# Nanobody substitutions against a putative pre-16S rRNA nuclease

The target is a bacterial putative pre-16S rRNA nuclease.

Target sequence: MIKTVLGFDFGTKYIGVAVGYTSPLMAQPLTSLIAQKGEPPWKEIDTLIKTWSPDALIVGMPLNMDGSEQPMTQSAGLFSENLKQRFHLPIFAVDERLTTIEARARLFSSGGYKALQKKAIDSVSAQLIVEMWLESTRYE

Starting nanobody, numbered sequentially along the chain: QLQLVESGGGLVQAGGSMRLSCAASGSISRSKMGWHRQAPGKQRELVAAIQLGITDYDDSVKGRFTISRDNTKNTVYLQMNSLKVEDTAVYYCARFNMLTNEPDYWGQGTQVTVSS

The two are predicted to dock like this:
């Protein structure tokens, strides 16, 4: 039974991270990690996994608005494969086509333009990815 | 009431190719789907899985098998190339439960027999 998850909003420069719980259903933004030239900071990711002890990992899949793949879709797929090989945890994917727009709106609603910091946007985007995954567990 | 129906199995000579299909009665576009196989006297094992373009393969089939799907037809495929006698098994299509990461819907299976 999956009880705790970590969600990732993968990017070639930054990776947003959030934690999620299945009982009660809840997600919290955690941080934004710095990736260099598409190389994730694996030591920092390992620390997060050891700290939170997730039962599964969630990766956002950045598709174009029409659902087609873009170059970042392939990079997120490679990130997912590396996560599986390094940590041997189940990997789930979520369609993230509107998560950054919603993250900006959520942050603006709570704190105006000052709340729109890049780290906050990345981590709330990851929170939205986890929330989408959690919602799918209720209705599928 | 999701139903999964496999087709495309049969007899093939070693080195040959075969394509399996799994038709779903409902949308599988956001689902994690998999192909499993059960050889005589062995446990059912995962062969390949797919979700939103993320694919995963058992080491014994990497480079030979390709999982794919067509969301407009609600169908998952398994293209099997360079078949070996040890690939002989009943192949099952499955949908994964997102909370348990275990299959909760199975097809009835299709027999693949690879002759030497």
């Amino acid at each position: 039974m999956i009880k705790t998850v970590l969600g990732f909003d993968f990017g070639t420069k930054y990776i947003g991270v959030a934690v999620g719980y299945t009982s009660p259903l809840m997600a919290q933004p955690l941080t934004s990690l710095i990736a260099q030239k598409g190389e994730p900071p694996w030591k920092e990711i390992d620390t997060l996994i050891k700290t939170w002890s997730p039962d599964a990992l969630i990766v956002g899949m950045p598709l174009n608005m029409d659902g087609s793949e873009q170059p970042m879709t392939q990079s997120a797929g490679l990130f997912s494969e590396n996560l599986k090989q390094r940590f041997h945890l189940p990997i789930f994917a979520v369609d993230e086509r509107l998560t950054t727009i919603e993250a900006r709106a959520r942050l603006f609603s709570s704190g105006g333009y000052k709340a729109l910091q890049k780290k906050a946007i990345d981590s709330v985007s990851a929170q939205l990815i986890v929330e989408m995954w959690l919602e799918s567990t209720r209705y599928e | 009431q999701l139903q999964l129906v496999e087709s495309g199995g049969g007899l093939v000579q070693a080195g040959g190719s075969m394509r399996l299909s799994c038709a779903a009665s409902g949308s599988i576009s956001r689902s994690k789907m998999g192909w499993h196989r059960q050889a005589p006297g062995k446990q059912r094992e995962l062969v390949a899985a797919i979700q939103l373009g993320i694919t995963d393969y058992d080491d014994s089939v990497k480079g030979r098998f390709t999982i794919s799907r067509d969301n407009t037809k609600n169908t998952v495929y398994l293209q099997m190339n360079s078949l070996k006698v040890e690939d002989t098994a009943v192949y099952y299509c499955a949908r994964f439960n997102m909370l348990t990461n275990e299959p909760d819907y199975w097809g009835q299976g299709t027999q693949v027999t690879v002759s030497s």

All structures and binding outcomes here are predictions, with no experiment behind them.

## N97S

Now, when it comes to N97S, predicted binding gets far better. The starting nanobody cannot be placed reliably on the target, whereas this variant docks with its CDR3 residue S97 hydrogen bonded to target E140. The shorter polar side chain may fit more easily, though there is no starting pose to compare. This variant becomes the reference, the best design so far, on which further substitutions are made.

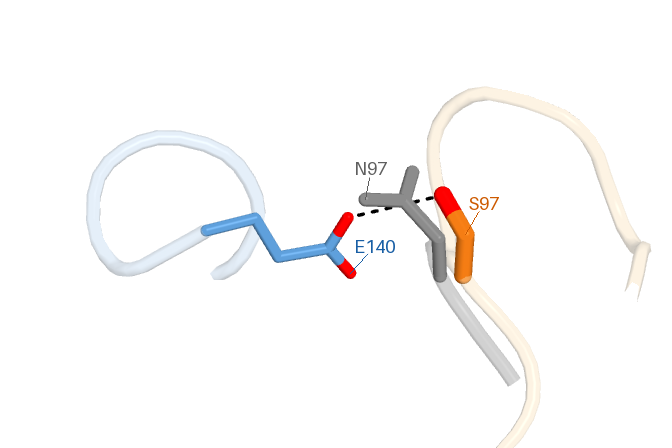
N97S beside target E140, with the old side chain in gray, the new one in orange and the target in blue. Here and below, any dashes link polar atoms that lie close in one sampled model; a bond that most other predictions lack is treated as absent in the text.

## S97Y

The predicted interface for S97Y is worse than that of the reference. Tyrosine rests against target E140 but loses the serine's hydrogen bond. New contacts elsewhere, from binder K32 to target F92 and binder L99 to target M1 and T22, apparently do not compensate. S97 stays.

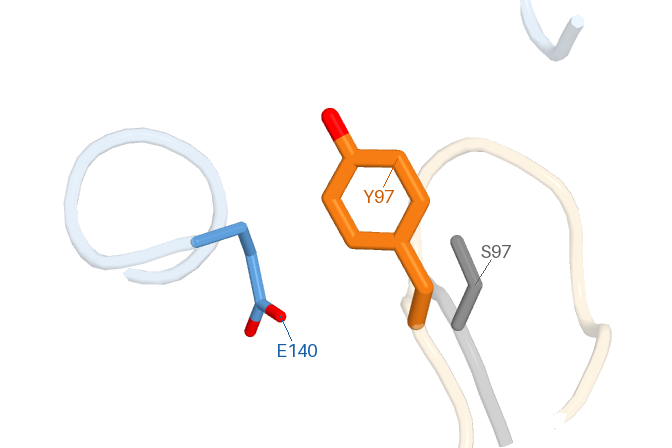
S97Y next to target E140.

## L52V and G53A

Our model suggests that L52V with G53A enhances recognition of the target. Both sit in CDR2. Valine covers the same target residues as leucine (M61, A93, V94 and D95), while alanine grazes target M61 and T73 in addition to E69. A compact hydrophobic residue may suit position 52, but the two effects cannot be separated. Both substitutions enter the reference.

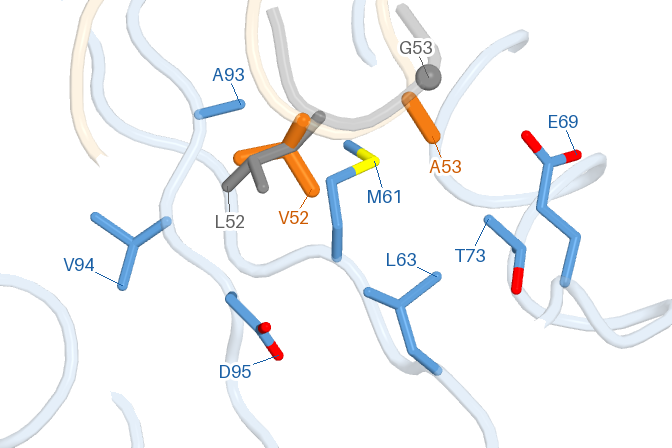
L52V and G53A among target M61, L63, E69, T73, A93, V94 and D95.

## M98W and L99R

With M98W and L99R in CDR3, predicted binding gets worse. Tryptophan keeps the methionine's contacts and adds target T137. Arginine retains the backbone hydrogen bond to target I2, and position 99 gains bonds to T137 and E140 but leaves T22. In CDR2, binder A53 presses closer to target E69, and binder V52 loses target D95. The added bulk may shift how the nanobody sits, and neither substitution is kept.

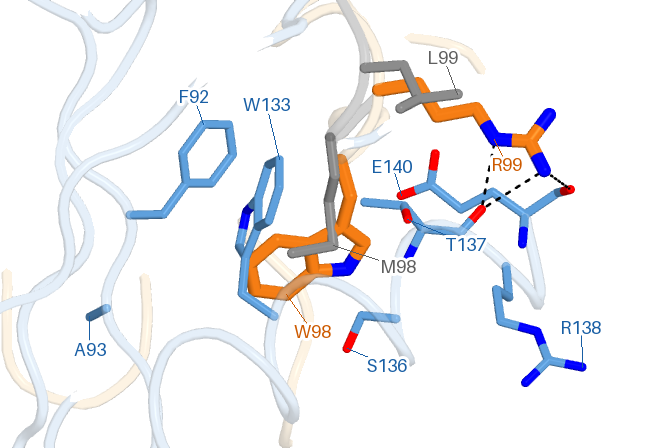
M98W and L99R with target residues including F92, W133, S136, T137 and E140.

## R30Y

For R30Y, the modelled interface falls below the reference. This CDR1 arginine hydrogen bonds to target S136, and tyrosine gives up that bond to lie against target D95. An aromatic ring beside an acidic side chain is plausibly a poor trade, so R30 remains.

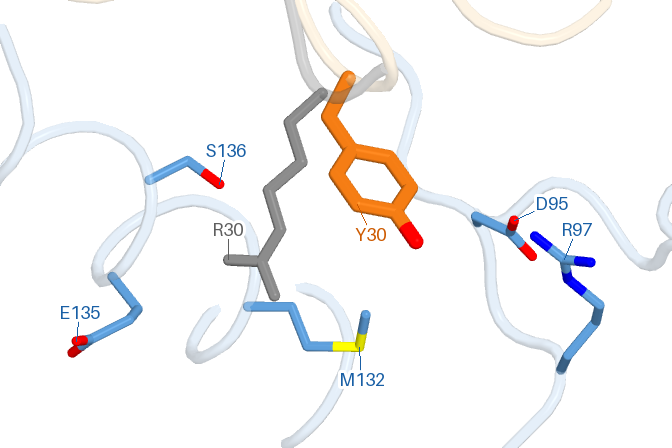
R30Y near target D95, R97, M132, E135 and S136.

## S97Y and D104K

The model suggests that S97Y with D104K hinders recognition. Binder D104, in CDR3, lies near the like charge of target E140, so lysine looks attractive on paper, yet it only brushes that glutamate. Meanwhile, tyrosine again removes the hydrogen bond from position 97, and binder M98 loses contact with target S136. S97Y was already unfavorable alone, so this says little about the charge reversal. The pair is dropped.

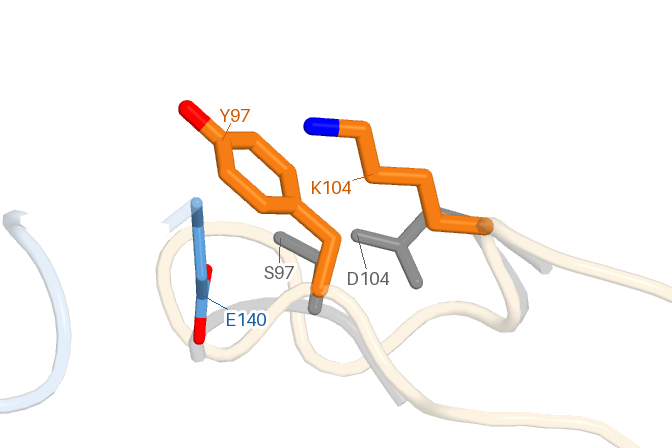
S97Y and D104K around target E140.

## R30N and M98L

When it comes to R30N with M98L, predicted binding stays about where it was. Asparagine only skims target S136, losing the arginine's hydrogen bond. Leucine preserves the methionine's contacts with target F92, W133, S136 and E140 and adds T137. A loss and a gain may cancel, or both substitutions may be nearly neutral. The reference is unchanged.

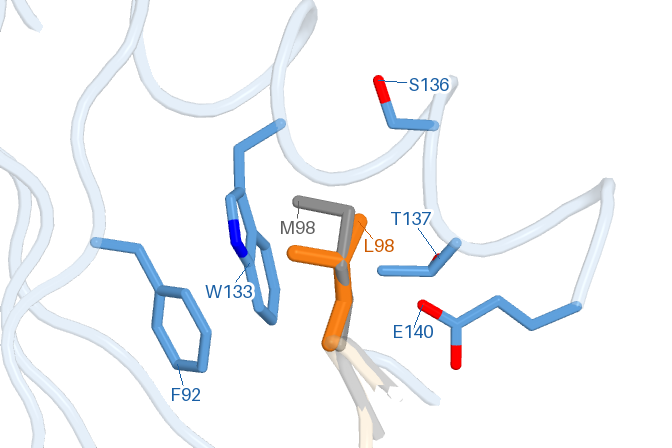
M98L against target F92, W133, S136, T137 and E140.

## R30H and V52H

The predicted interface for R30H with V52H is far worse than the reference's. No reliable pose emerges, so there are no new contacts to inspect. Histidine may be too large and polar for the valine's place against target M61, A93 and V94, and the bond from binder R30 to target S136 is also at stake. Neither substitution is retained.

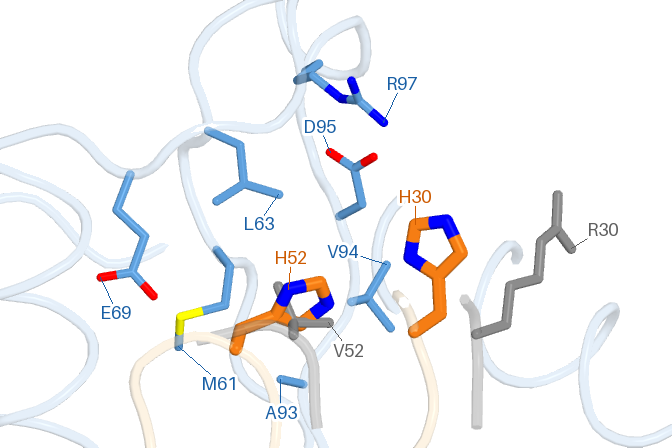
V52H and R30H with target residues including M61, A93, V94, D95 and R97.

## N101W

Our model suggests that N101W severely hinders recognition. In the reference, this CDR3 asparagine lies against target P90 and F92. Proline and phenylalanine are often good partners for tryptophan, but this variant has no dependable docking position, perhaps because the large ring lacks room. N101 stays.

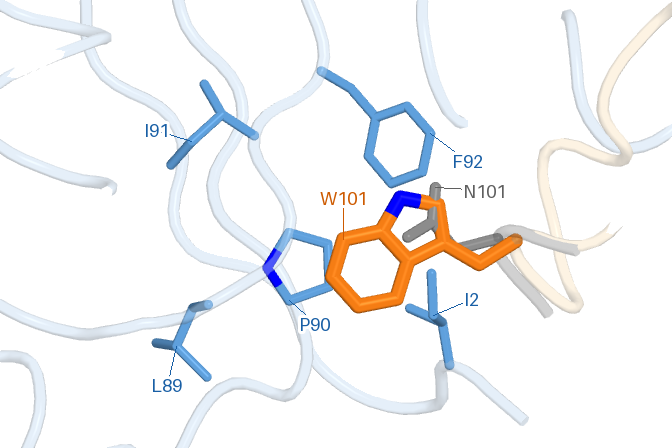
N101W near target I2, L89, P90, I91 and F92.

## R30H and A53L

With R30H and A53L, predicted binding gets much worse. Histidine keeps only a glancing contact with target S136 in place of the hydrogen bond. Leucine brings a larger hydrophobic group against the acidic target E69, and neighboring binder V52 loses target D95. Either the missing bond or crowding in CDR2 could be responsible, and the reference stands.

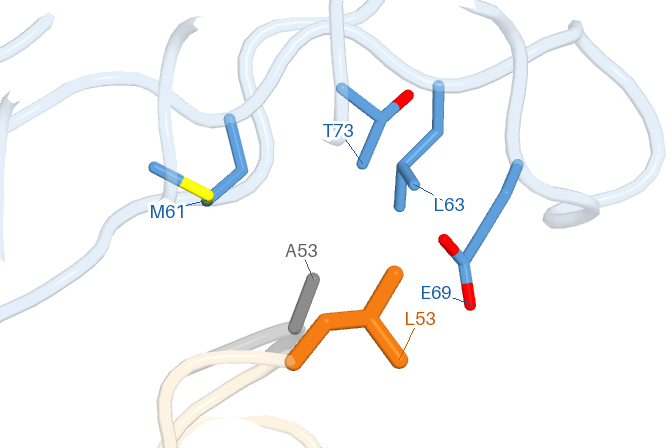
A53L beside target M61, L63, E69 and T73.

## V52L and L99V

For V52L with L99V, the computed interface is far poorer than that of the reference. Leucine at 52 touches the same target residues as valine. At 99, valine keeps the backbone bond to target I2 and gains one to E140, but exchanges packing on target T22 and T137 for M1. The longer reach of leucine at 99 may matter, although these contacts do not readily explain so large a drop. Both substitutions are discarded.

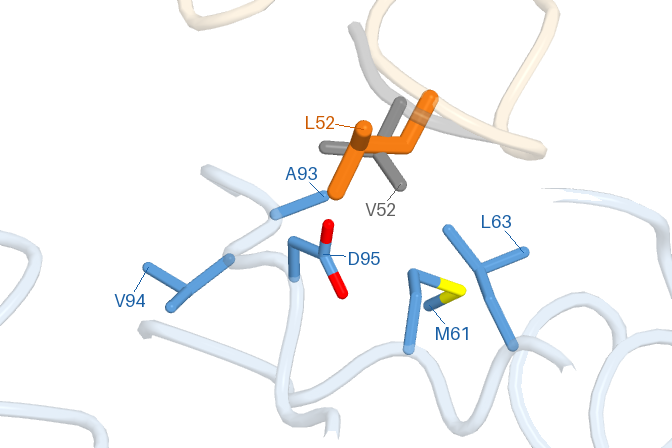
V52L among target M61, L63, A93, V94 and D95.

## Q51F

The model indicates that Q51F strongly hinders recognition. This CDR2 glutamine hydrogen bonds to the backbone of target strand residues I91 and A93, while resting against F92 and A93. A phenylalanine side chain cannot make those bonds, and the nanobody adopts a different pose, with its F51 against target G77, L78 and E81. The glutamine probably helps fix the binding orientation, and it is kept.

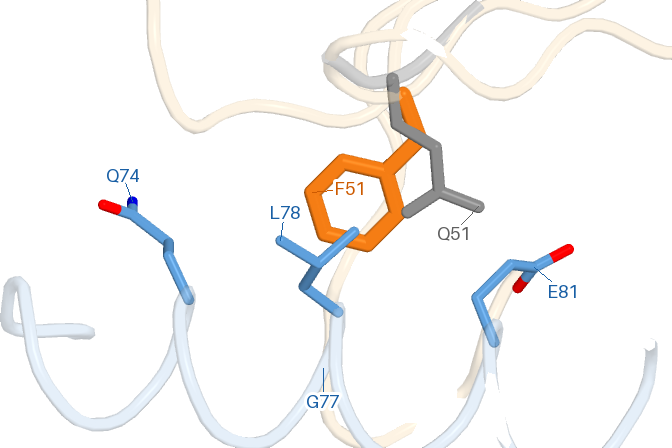
Q51F near target Q74, G77, L78 and E81, with the old binder laid onto the new pose.

## A53G and M98L

Now, when it comes to A53G with M98L, predicted binding gets far better. Leucine again adds target T137 to the contacts around F92 and W133. Glycine lightly touches target G77 as well as M61, E69 and T73, and binder V52 now reaches target L63.

Removing the methyl group may let CDR2 settle while leucine improves CDR3 packing. M98L made little difference when paired with R30N, but it is never tested alone, so the credit belongs to the pair. This variant becomes the reference.

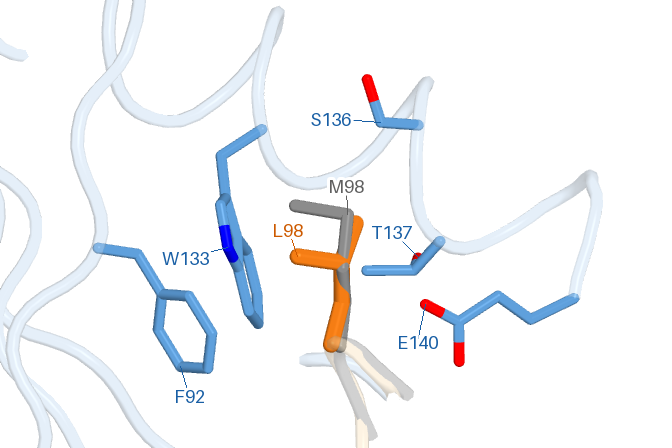
M98L with target F92, W133, S136, T137 and E140.

## G53M

The predicted interface for G53M is far worse than that of the reference. Methionine makes fuller contact with target M61, E69 and T73 than glycine does, but binder I54 comes away from target S80. A long side chain here seems to gain its contacts at the expense of the surrounding loop's fit. G53 remains.

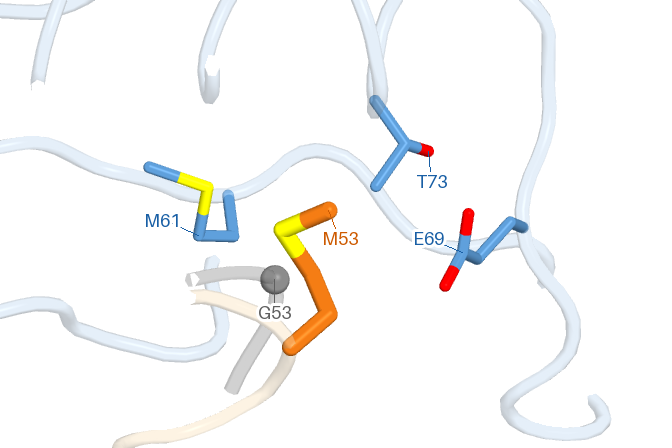
G53M against target M61, E69 and T73.

## V52W and D104H

Our model suggests that V52W with D104H greatly hinders recognition, leaving no trustworthy pose. Tryptophan may overfill the space that valine occupies against target M61, L63, A93 and V94. Histidine would remove a negative charge near target E140, but its own effect cannot be read from this pair. Neither is carried forward.

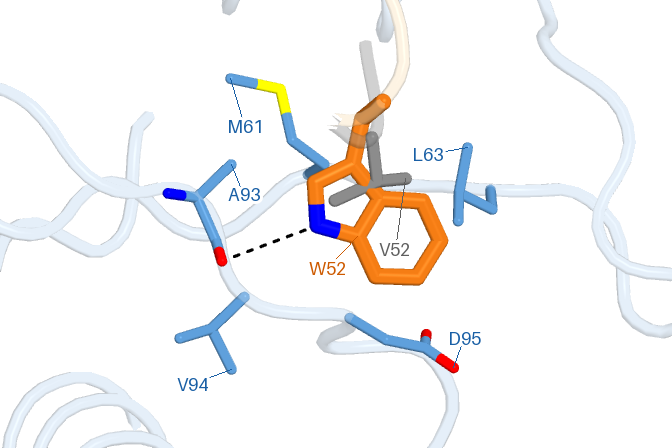
V52W among target M61, L63, A93, V94 and D95.

## The resulting design

The best design overall is the reference obtained with A53G and M98L. Since position 53 is back to glycine, it differs from the start by L52V, N97S and M98L. Its interface is confidently predicted and ranks far above the start.

Final sequence: QLQLVESGGGLVQAGGSMRLSCAASGSISRSKMGWHRQAPGKQRELVAAIQVGITDYDDSVKGRFTISRDNTKNTVYLQMNSLKVEDTAVYYCARFSLLTNEPDYWGQGTQVTVSS

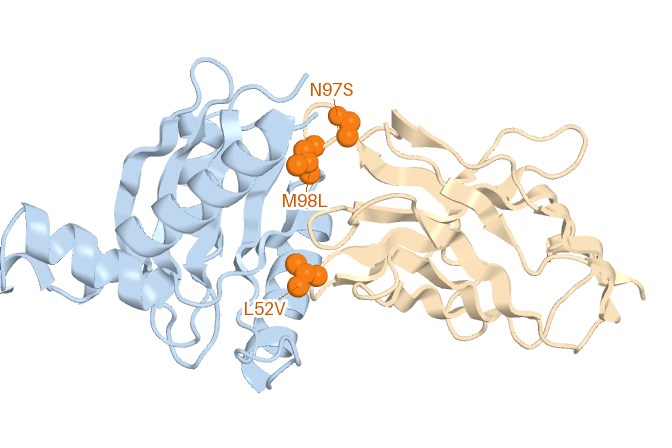
The whole final complex, with the target in pale blue, the binder in pale orange and the side chains that differ from the start as orange spheres.

## What this target wants from a binder

The predictions favor an interface carried by CDR2 and CDR3. In CDR2, that means glutamine at 51 to hydrogen bond with the target backbone at I91 and A93, a compact hydrophobic residue such as valine at 52, and very little side chain at 53. Binder I54 packs against target M61, S80 and A93, and binder D56 forms a salt bridge with target K84, though neither position is varied.

In CDR3, they favor a small hydrogen bond donor at 97 facing target E140. The best design has leucine at 98 against target F92 and the helix bearing W133, and leucine at 99 touching target T22 and T137 while its backbone pairs with I2. Asparagine at 101 suits target P90 and F92 far better than tryptophan does. In CDR1, no variant that replaces R30 improves on its reference, and whether removing the like charge between binder D104 and target E140 helps remains open.

Above all, the predictions argue against added bulk. Every variant that introduces an aromatic residue at 30, 51, 52, 97, 98 or 101, or a long side chain at 53, fares worse, even when it picks up new contacts.